# Varying a minibinder against a PEP-CTERM domain protein

The binder covered a surface of strands and loops on a PEP-CTERM protein-sorting domain-containing protein from Porticoccaceae. A leucine-rich patch lay beside a loop containing glycine and proline, which led into a short helix. All structures and outcomes here were computed, and none was tested by experiment.

Target sequence: MKTNNFVKQLAIGLGLSAAMVGSASAATMITSFDYTQEFEWVEPINPDGVVKEGATSGVSDVDGFTKLSWGTPSSSLTSNPLQLPSSLVINPTDGDSSTPSNVLTSGSGADALFVSTDVNATTFALGPVVTHNNFVITGDSVKLQDTAAQDYVVLTPAGGGTDQIQEVTFGVEFTETTNNPDNEDACPAGVPFNGLGCGDIFALTSDLLNLATAQLFNGTTLAFLIDSFSVDGFTYDVYVAALGLGPLSEGACDAAGAGDNCIGFTTAEGESSSFQLEFAILATENIPEPATLGLLAASLLLMGLVRRRKVNGSLSA

Starting binder, 67 residues: SIEEAKDELARLRAEHGLTFPEVLQAVFDVFREAGDQGEDIKNPQGNPQEFDLELLARAARYLAARR

Modelled complex:
């Protein structure tokens, strides 16, 4: 038996496999991103007569709007004391839900988007606030039916490197419900009714929110996987939480035309509702498939060499 | 309370081997069955419904009872 040569070949094979695995495991993770985020209403916006405000050129190559509004305010100061139309507003001014403040949300330094490797120890970065103002409008008003919202995020790695662009477009189905204070039974099931009428429904299409890949962060925060990218041996999974969105009843989903298992919110007549986007990134180290296959191939080769070792000396006796 | 619901959700998931996607899907089944029994599940303020831990814990109980 050539034990010394065979042991050396086995040790070299194991050593080379360990070195290849070790080299693959030496990848360096990005620990945070500075971010600039543009969230805005984009076409299609239906029907004609919805007023589009706050058109700006931001960081994205799509021009959008910070506010959509519709309808003729009810002349009743009891029903509509502000005498304002209904609206969807991005980043409303503090104390004034009808006026957008900024189209961009950003964070750096202590407010950067910090990368996590543990779903149960994750810091979320702040995103935009979206407010729906359901102010009482006349029955013959133009009423929002649907829109889209673009979320465009520039991620700048701490320590340098290439910016990452994250771009997601959400579909929005919207329903103004019947404003008949004497007909509570006309409201879709699960839609609030008050003395001013049935609430309105804001619904995202279910195709944008994948329940199968959703995570419960920190044991508290539902977030959806919206994109993934890889840099230098790590995969970064980008999650969005929408604080203020939730499951809608079948009746509300049907009334909005959003399909089964839709997610959104309702807004009672004469009131306002808000949700806030927040973001997290989970990083996972890539296990290099070539190194793994190399370990398997080396093991199979070593086993083949052992099995093919000739037993010439033992047969000659 | 919120902490009680967090603990219950975690316990039920561990005890019954429930994945989070299964619990999340069951929220909609809870809405459907409540409607069939004449119960309306609404946000207490009549405003946007949220995913909250109490609703998720109710969905986990729903699944646990059917395993």
């Amino acid at each position: 038996m050539k034990t010394n040569n065979f042991v050396k070949q086995l040790a070299i094979g194991l050593g080379l496999s360990a070195a290849m695995v070790g080299s693959a495991s030496a990848a360096t993770m990005i620990t945070s991103f500075d971010y600039t985020q543009e969230f805005e209403w984009v076409e299609p916006i239906n029907p004609d007569g919805v007023v589009k405000e706050g058109a700006t050129s931001g960081v994205s190559d799509v021009d959008g709007f910070t506010k959509l509004s519709w309808g003729t305010p009810s002349s009743s100061l009891t029903s509509n004391p502000l005498q304002l139309p209904s609206s969807l507003v991005i980043n409303p001014t503090d104390g004034d839900s009808s006026t957008p403040s900024n189209v961009l949300t950003s964070g750096s330094g202590a407010d950067a988007l910090f990368v996590s490797t543990d779903v149960n120890a994750t810091t979320f970065a702040l995103g935009p606030v979206v407010t729906h103002n359901n102010f009482v409008i006349t029955g013959d008003s133009v009423k929002l039916q649907d829109t889209a919202a673009q979320d465009y995020v520039v991620l700048t790695p701490a320590g340098g490197g290439t910016d990452q662009i994250q771009e997601v477009t959400f579909g929005v189905e919207f329903t103004e419900t019947t404003n008949n204070p004497d007909n509570e039974d006309a409201c879709p099931a699960g839609v609030p009714f008050n003395g001013l009428g049935c609430g309105d429904i804001f619904a995202l299409t279910s195709d944008l929110l994948n329940l199968a890949t959703a995570q419960l962060f920190n044991g508290t925060t539902l977030a959806f996987l919206i994109d993934s990218f890889s840099v230098d041996g790590f995969t970064y999974d980008v999650y969005v939480a929408a604080l203020g969105l939730g499951p809608l009843s079948e009746g509300a989903c049907d009334a909005a035309g959003a399909g089964d298992n839709c997610i959104g919110f309702t807004t009672a007549e004469g009131e306002s509702s808000s949700f806030q986007l927040e973001f997290a990134i989970l990083a996972t180290e890539n296990i290099p498939e070539p190194a793994t296959l190399g370990l398997l191939a080396a093991s199979l080769l070593l086993m083949g060499l052992v099995r093919r070792r000739k037993v010439n000396g033992s047969l000659s006796a | 309370s919120i902490e009680e619901a967090k603990d219950e959700l975690a316990r039920l998931r561990a005890e019954h081997g429930l994945t989070f996607p299964e619990v999340l899907q069951a929220v909609f089944d809870v809405f459907r069955e409540a409607g069939d029994q004449g119960e309306d599940i609404k946000n207490p303020q009549g405003n946007p419904q949220e995913f909250d831990l109490e609703l998720l814990a109710r969905a986990a109980r729903y699944l646990a009872a059917r395993r």

Unless labeled otherwise, residues numbered up to 67 are the binder's, and higher numbers are the target's. Binder helix 2 initially lay across Leu211, Leu216, Leu222 and Pro247, with further contacts from helices 1 and 3. Each variant was built from and compared with the working design, the best one so far.

## Lysine 6 to tyrosine

Lys6, in helix 1, rested against Gly219 and Thr220. Replacing it with tyrosine was computed to be strongly unfavorable. No reliable bound arrangement emerged, perhaps because a rigid ring could not fit where the flexible lysine had.

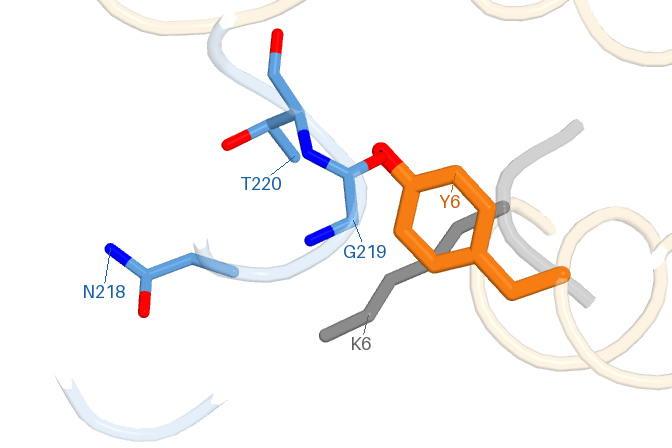
Lysine 6 to tyrosine, with the old side chain gray, the new one orange, and target Asn218, Gly219 and Thr220 blue. Throughout, dashed lines are the polar contacts of just the one model drawn; a bond that most other predictions lack is treated as absent in the text.

## Lysine 6 to glutamine, valine 27 to leucine

This variant changed the same lysine along with Val27, which touched Pro247 from helix 2. Predicted binding was reduced. The binder could not be placed with confidence, and either mutation could have been responsible.

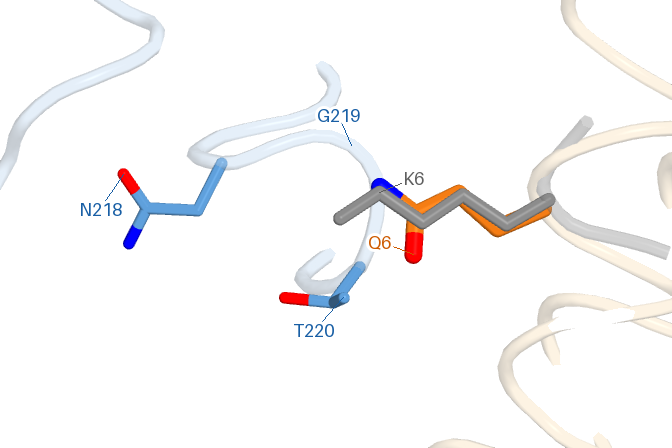
Lysine 6 to glutamine beside target Asn218, Gly219 and Thr220.

## Phenylalanine 20 to valine, proline 21 to aspartate

In helix 2, Phe20 covered Ala214, Gln215, Leu216 and Leu222, while Pro21 met Ala212. Computed binding went down sharply, leaving no dependable model of the complex. Shrinking the side chain and adding charge probably suited this nonpolar patch poorly.

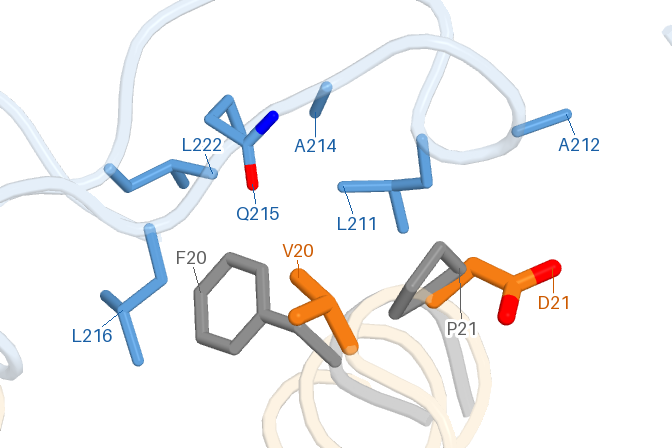
Phenylalanine 20 to valine and proline 21 to aspartate, with target Ala212, Ala214, Leu216 and Leu222.

## Leucine 24 to phenylalanine, phenylalanine 31 to glutamine

Farther along helix 2, Leu24 contacted Leu211 and Leu222, and Phe31 lay against Pro247 and Ser249. The calculation favored the pair, which entered the working design.

Phe24 additionally reached Ala214, Gln215 and Leu216, while Phe20 lost most of its contacts. Gln31 hydrogen-bonded to the Pro247 backbone. Either broader nonpolar coverage or a polar partner for that backbone may have helped.

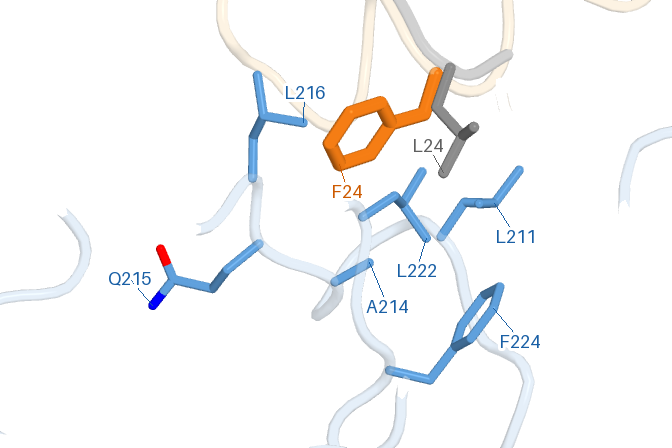
Leucine 24 to phenylalanine among target Leu211, Ala214, Gln215, Leu216 and Leu222.

## Glutamine 49 to valine, leucine 55 to valine

In helix 3, Gln49 shared a backbone hydrogen bond with Gly246, and Leu55 touched Pro247. These mutations were predicted to diminish binding. Val49 only grazed the loop and Val55 had no stable contact, although Leu56 gained Leu216. Valine, branched close to the backbone, may have unsettled the helix.

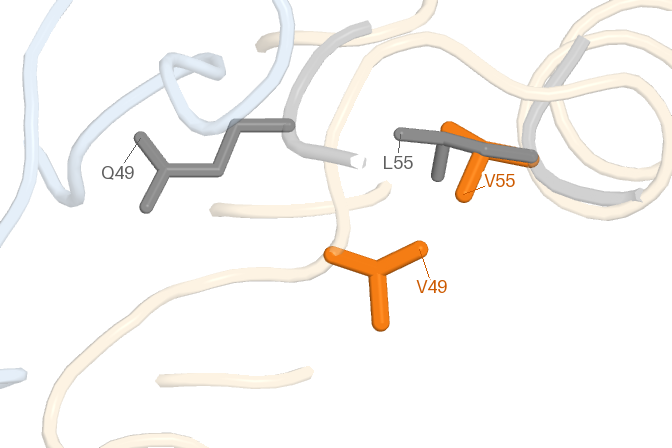
Glutamine 49 to valine and leucine 55 to valine, with the old binder overlaid on the new pose and no target residue close enough to draw.

## Arginine 32 to leucine, glutamate 50 to aspartate

Arg32 in helix 2 formed a salt bridge with Glu250, while Glu50 in helix 3 skimmed Leu243 through Gly246. The calculation disfavored this variant. Asp50 kept the same faint contacts, but Leu32 hardly reached Glu250, making the lost charge pair the likelier cause.

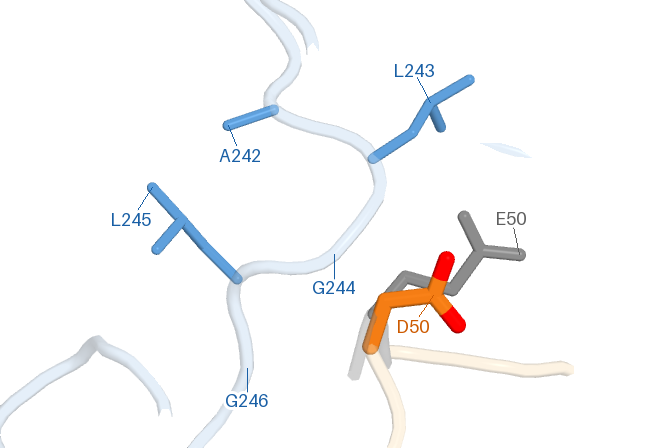
Glutamate 50 to aspartate near target Ala242 through Gly246.

## Phenylalanine 24 to glutamate

Phe24 sat among Leu211, Ala214, Gln215, Leu216 and Leu222. With glutamate there, predicted binding was greatly reduced. No convincing complex formed, probably because burying a charge among leucines strips away its water without supplying a partner.

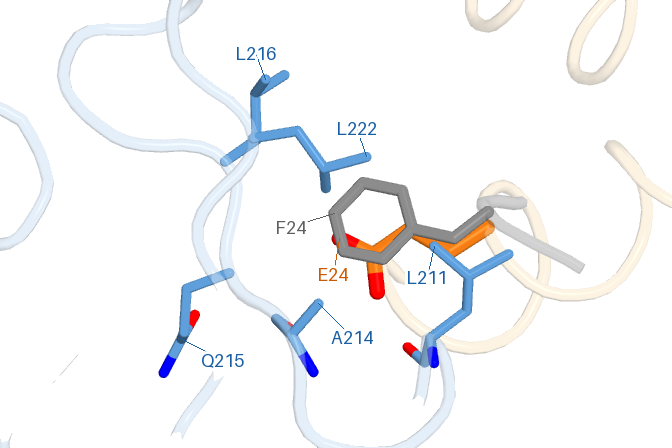
Phenylalanine 24 to glutamate, with target Leu211, Leu216 and Leu222.

## Aspartate 52 to threonine

Asp52, in helix 3, had no lasting contact with the target. Threonine was predicted to boost binding and was kept.

Thr52 settled against Pro247, plausibly because an uncharged side chain with a methyl group suited the proline ring. The binder also shifted: Phe20 regained Ala214, Gln215 and Leu222, Phe24 released Gln215 and Leu216, and Phe51 left Leu222.

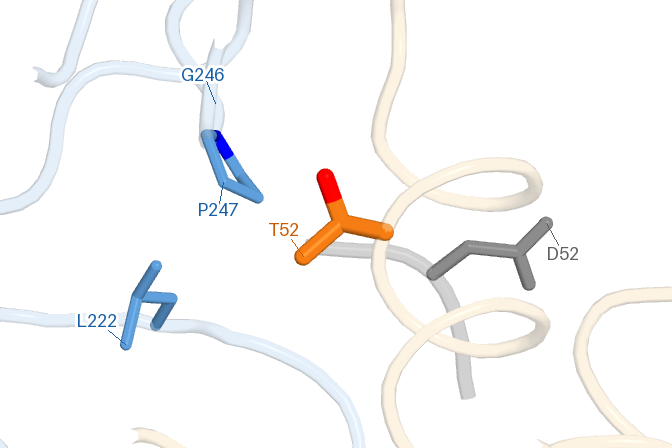
Aspartate 52 to threonine, with target Leu222, Gly246 and Pro247.

## Glycine 35 to glutamate, glycine 46 to aspartate

Neither Gly35 in helix 2 nor Gly46 in the following loop touched the target consistently. Computed binding went up, and both mutations were carried forward.

Glu35 contacted Ala189 and Glu250 and hydrogen-bonded to the backbone of Glu250 and Gly251, which may have outweighed repulsion between the glutamates. Asp46 found no steady partner. Elsewhere, Arg32 gained a hydrogen bond to Asn261, and Asn43 one to the Thr266 backbone.

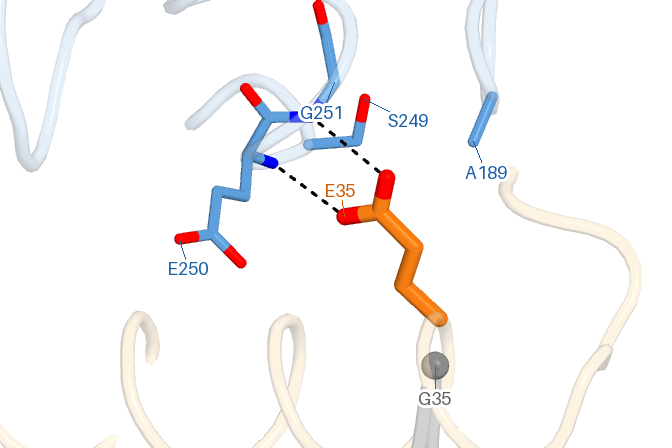
Glycine 35 to glutamate beside target Ala189, Glu250 and Gly251.

## Phenylalanine 20 to leucine, asparagine 43 to glutamine, aspartate 46 to glycine

Phe20 covered the leucine-rich patch, Asn43 hydrogen-bonded to Thr266, and Asp46 remained unengaged. The combination was strongly disfavored by the calculation.

The binder moved, with Leu20 merely brushing the patch, Gln43 resting against Leu248 and Thr266, and Gly46 making only glancing contacts. Losing the aromatic ring was a plausible cause, though it was not tested alone.

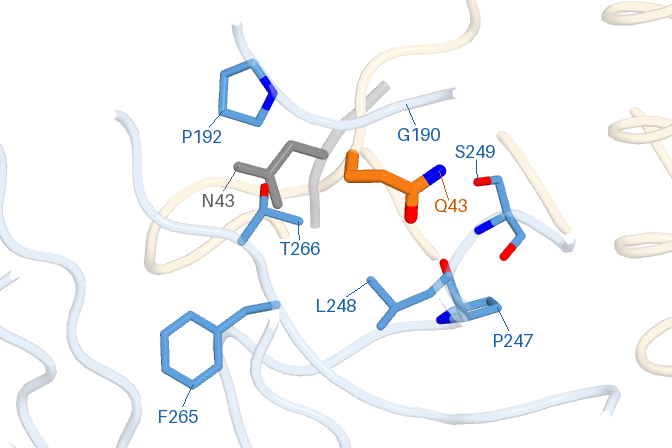
Asparagine 43 to glutamine, with target Gly190, Leu248 and Thr266.

## Phenylalanine 24 to leucine, asparagine 43 to glutamine, proline 48 to methionine

Phe24 now touched Leu211, Ala214, Leu222, Phe224 and Pro247. Asn43 bonded to Thr266, and Pro48 in helix 3 met Leu243 and Gly244. Predicted binding was improved, making this the working design.

Leu24 retained Leu211 and Leu222. Gln43 hydrogen-bonded to the backbones of Gly190, Pro247 and Thr266, while Met48 lay along Gly244 through Gly246. The longer side chains may have fitted these loops better. Evidently Gln43 could be accommodated, despite the preceding result.

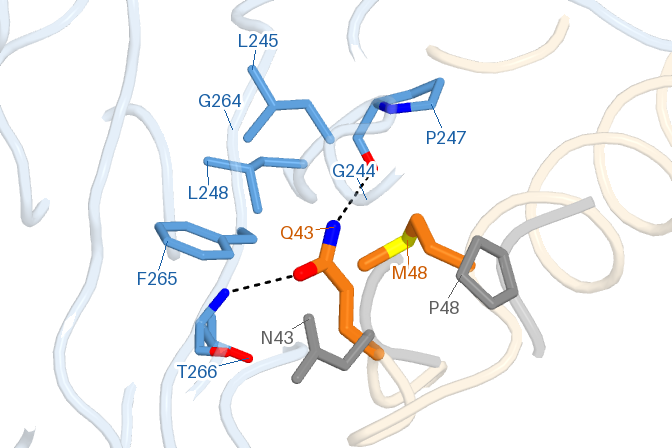
Asparagine 43 to glutamine and proline 48 to methionine, with target Gly244, Leu245, Pro247 and Thr266.

## Phenylalanine 28 to histidine, arginine 32 to histidine, aspartate 40 to tyrosine

Phe28 in helix 2 contacted Leu211, Pro247 and Asn261, Arg32 paired with Glu250, and loop residue Asp40 hydrogen-bonded to the Gly190 backbone. The variant was computed to be unfavorable.

His28 touched only Asp260 and Asn261, His32 hydrogen-bonded to Glu250, and Tyr40 met Ala189. The cost probably involved lost nonpolar contact, the lost salt bridge, or both.

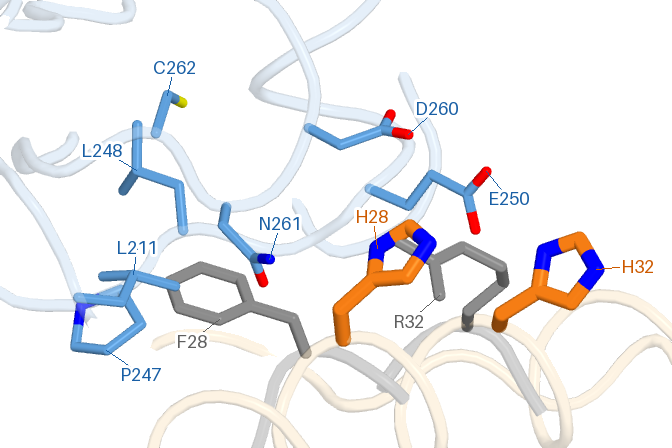
Phenylalanine 28 and arginine 32 to histidine, with target Leu211, Pro247, Glu250 and Asn261.

## Proline 21 to isoleucine, arginine 32 to methionine

Pro21 leaned on Ala212, and Arg32 still paired with Glu250. Replacing both was predicted to diminish binding severely. The binder's placement was too uncertain for contacts to explain why, although methionine could not have preserved the salt bridge.

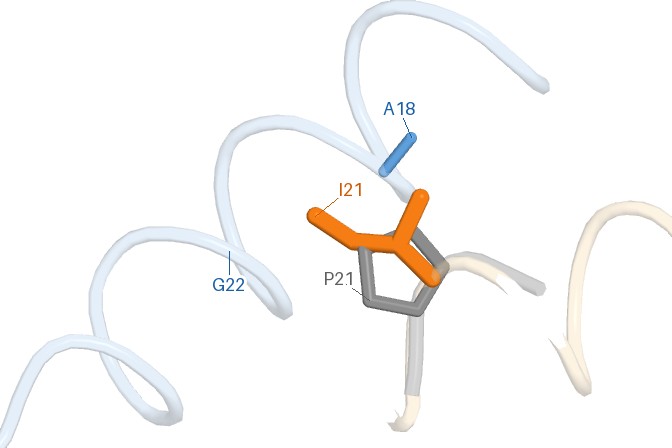
Proline 21 to isoleucine near target Ala18 and Gly22, with the old binder overlaid on the new pose.

## Aspartate 40 to proline, aspartate 46 to glycine, leucine 56 to methionine

Asp40 bonded to the Gly190 backbone, Asp46 lacked a regular partner, and Leu56 in helix 3 just reached Leu216. This set was computed to be favorable and was retained.

Pro40 rested on Ala189, Gly46 shared a backbone hydrogen bond with Thr266, and Met56 contacted Leu216 and Leu222. A better-fitting loop or fuller coverage of the leucines could have accounted for the gain.

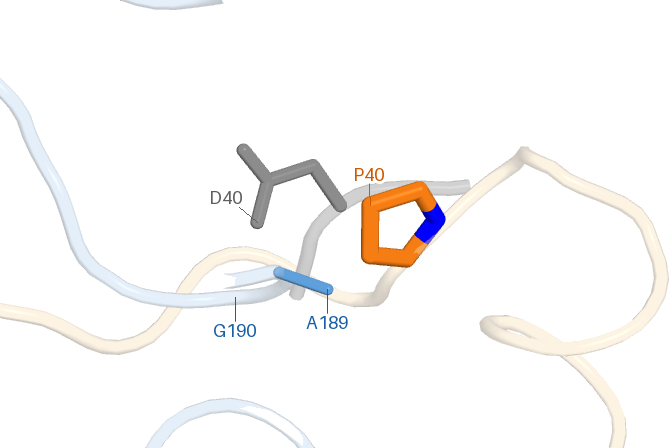
Aspartate 40 to proline beside target Ala189 and Gly190.

## Phenylalanine 20 to tryptophan, glutamate 35 to arginine

Phe20 spanned Ala214, Gln215, Leu216 and Leu222, while Glu35 bonded to the backbone of Glu250 and Gly251. Computed binding went down.

Trp20 kept only Leu216, suggesting that its ring was too large. Arg35 formed a salt bridge with Glu250 but gave up the backbone bonds, so it too may have contributed.

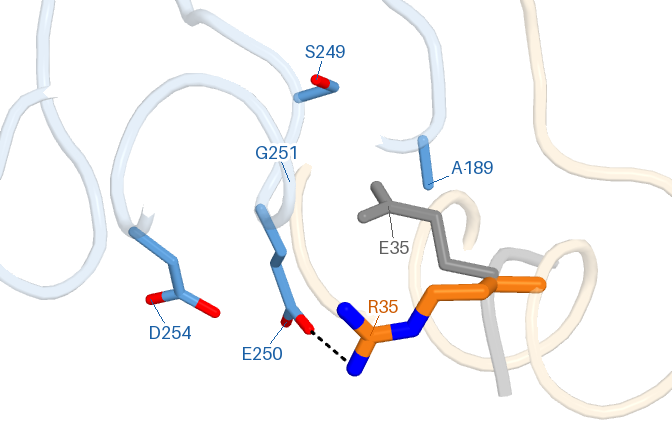
Glutamate 35 to arginine, with target Ala189, Glu250 and Gly251.

## Glutamine 31 to serine

Gln31 by now hydrogen-bonded to the backbone of Leu248 and Ser249. With serine, predicted binding was essentially unchanged, and the working design kept glutamine. Ser31 only brushed Ser249 and Glu250, suggesting that those bonds added little overall.

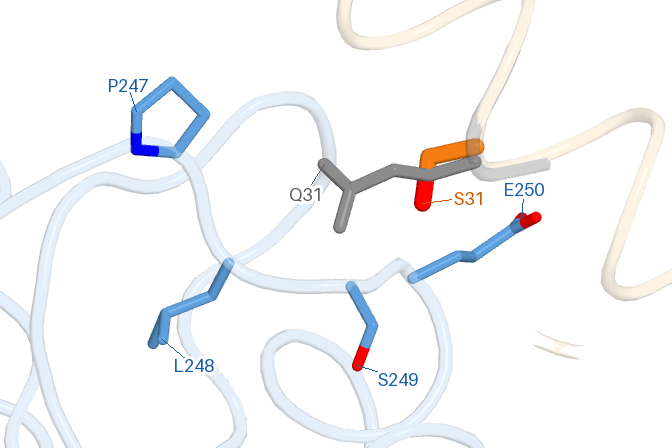
Glutamine 31 to serine beside target Pro247 through Glu250.

## The final design

The best design was the variant that introduced Pro40, Gly46 and Met56, and its predicted binding was greatly improved over the start. It differed from the start by Gln31, Glu35, Pro40, Gln43, Met48, Thr52 and Met56, and its interface was modelled with confidence.

Final sequence: SIEEAKDELARLRAEHGLTFPEVLQAVFDVQREAEDQGEPIKQPQGNMQEFTLELMARAARYLAARR

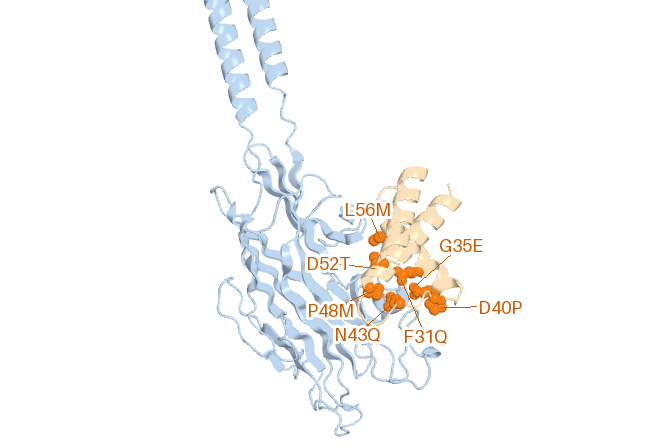
The final complex, with the target pale blue, the binder pale orange, and side chains differing from the start as orange spheres.

## What this target wants from a binder

The predictions favored a nonpolar face over target Leu211, Leu216, Leu222 and Pro247. The binder supplied it through Phe20, leucine or phenylalanine at 24, Val27, Phe28, Thr52 and Met56, flanked by Lys6 and Pro21.

Beside that face, they favored Arg32 paired with target Glu250, Glu35 bonded to the nearby backbone, Met48 along the target's glycine-containing loop, and a binder loop whose Gln43 and Gly46 reached target Gly190 and Thr266. Position 31 accepted glutamine or serine.

The clearest things to avoid were glutamate at 24 and tyrosine at 6, and threonine was preferred to aspartate at 52. Every variant replacing Phe20, Pro21, Phe28 or Arg32 was also disfavored, but those mutations always came with others, so their individual costs remained inferences.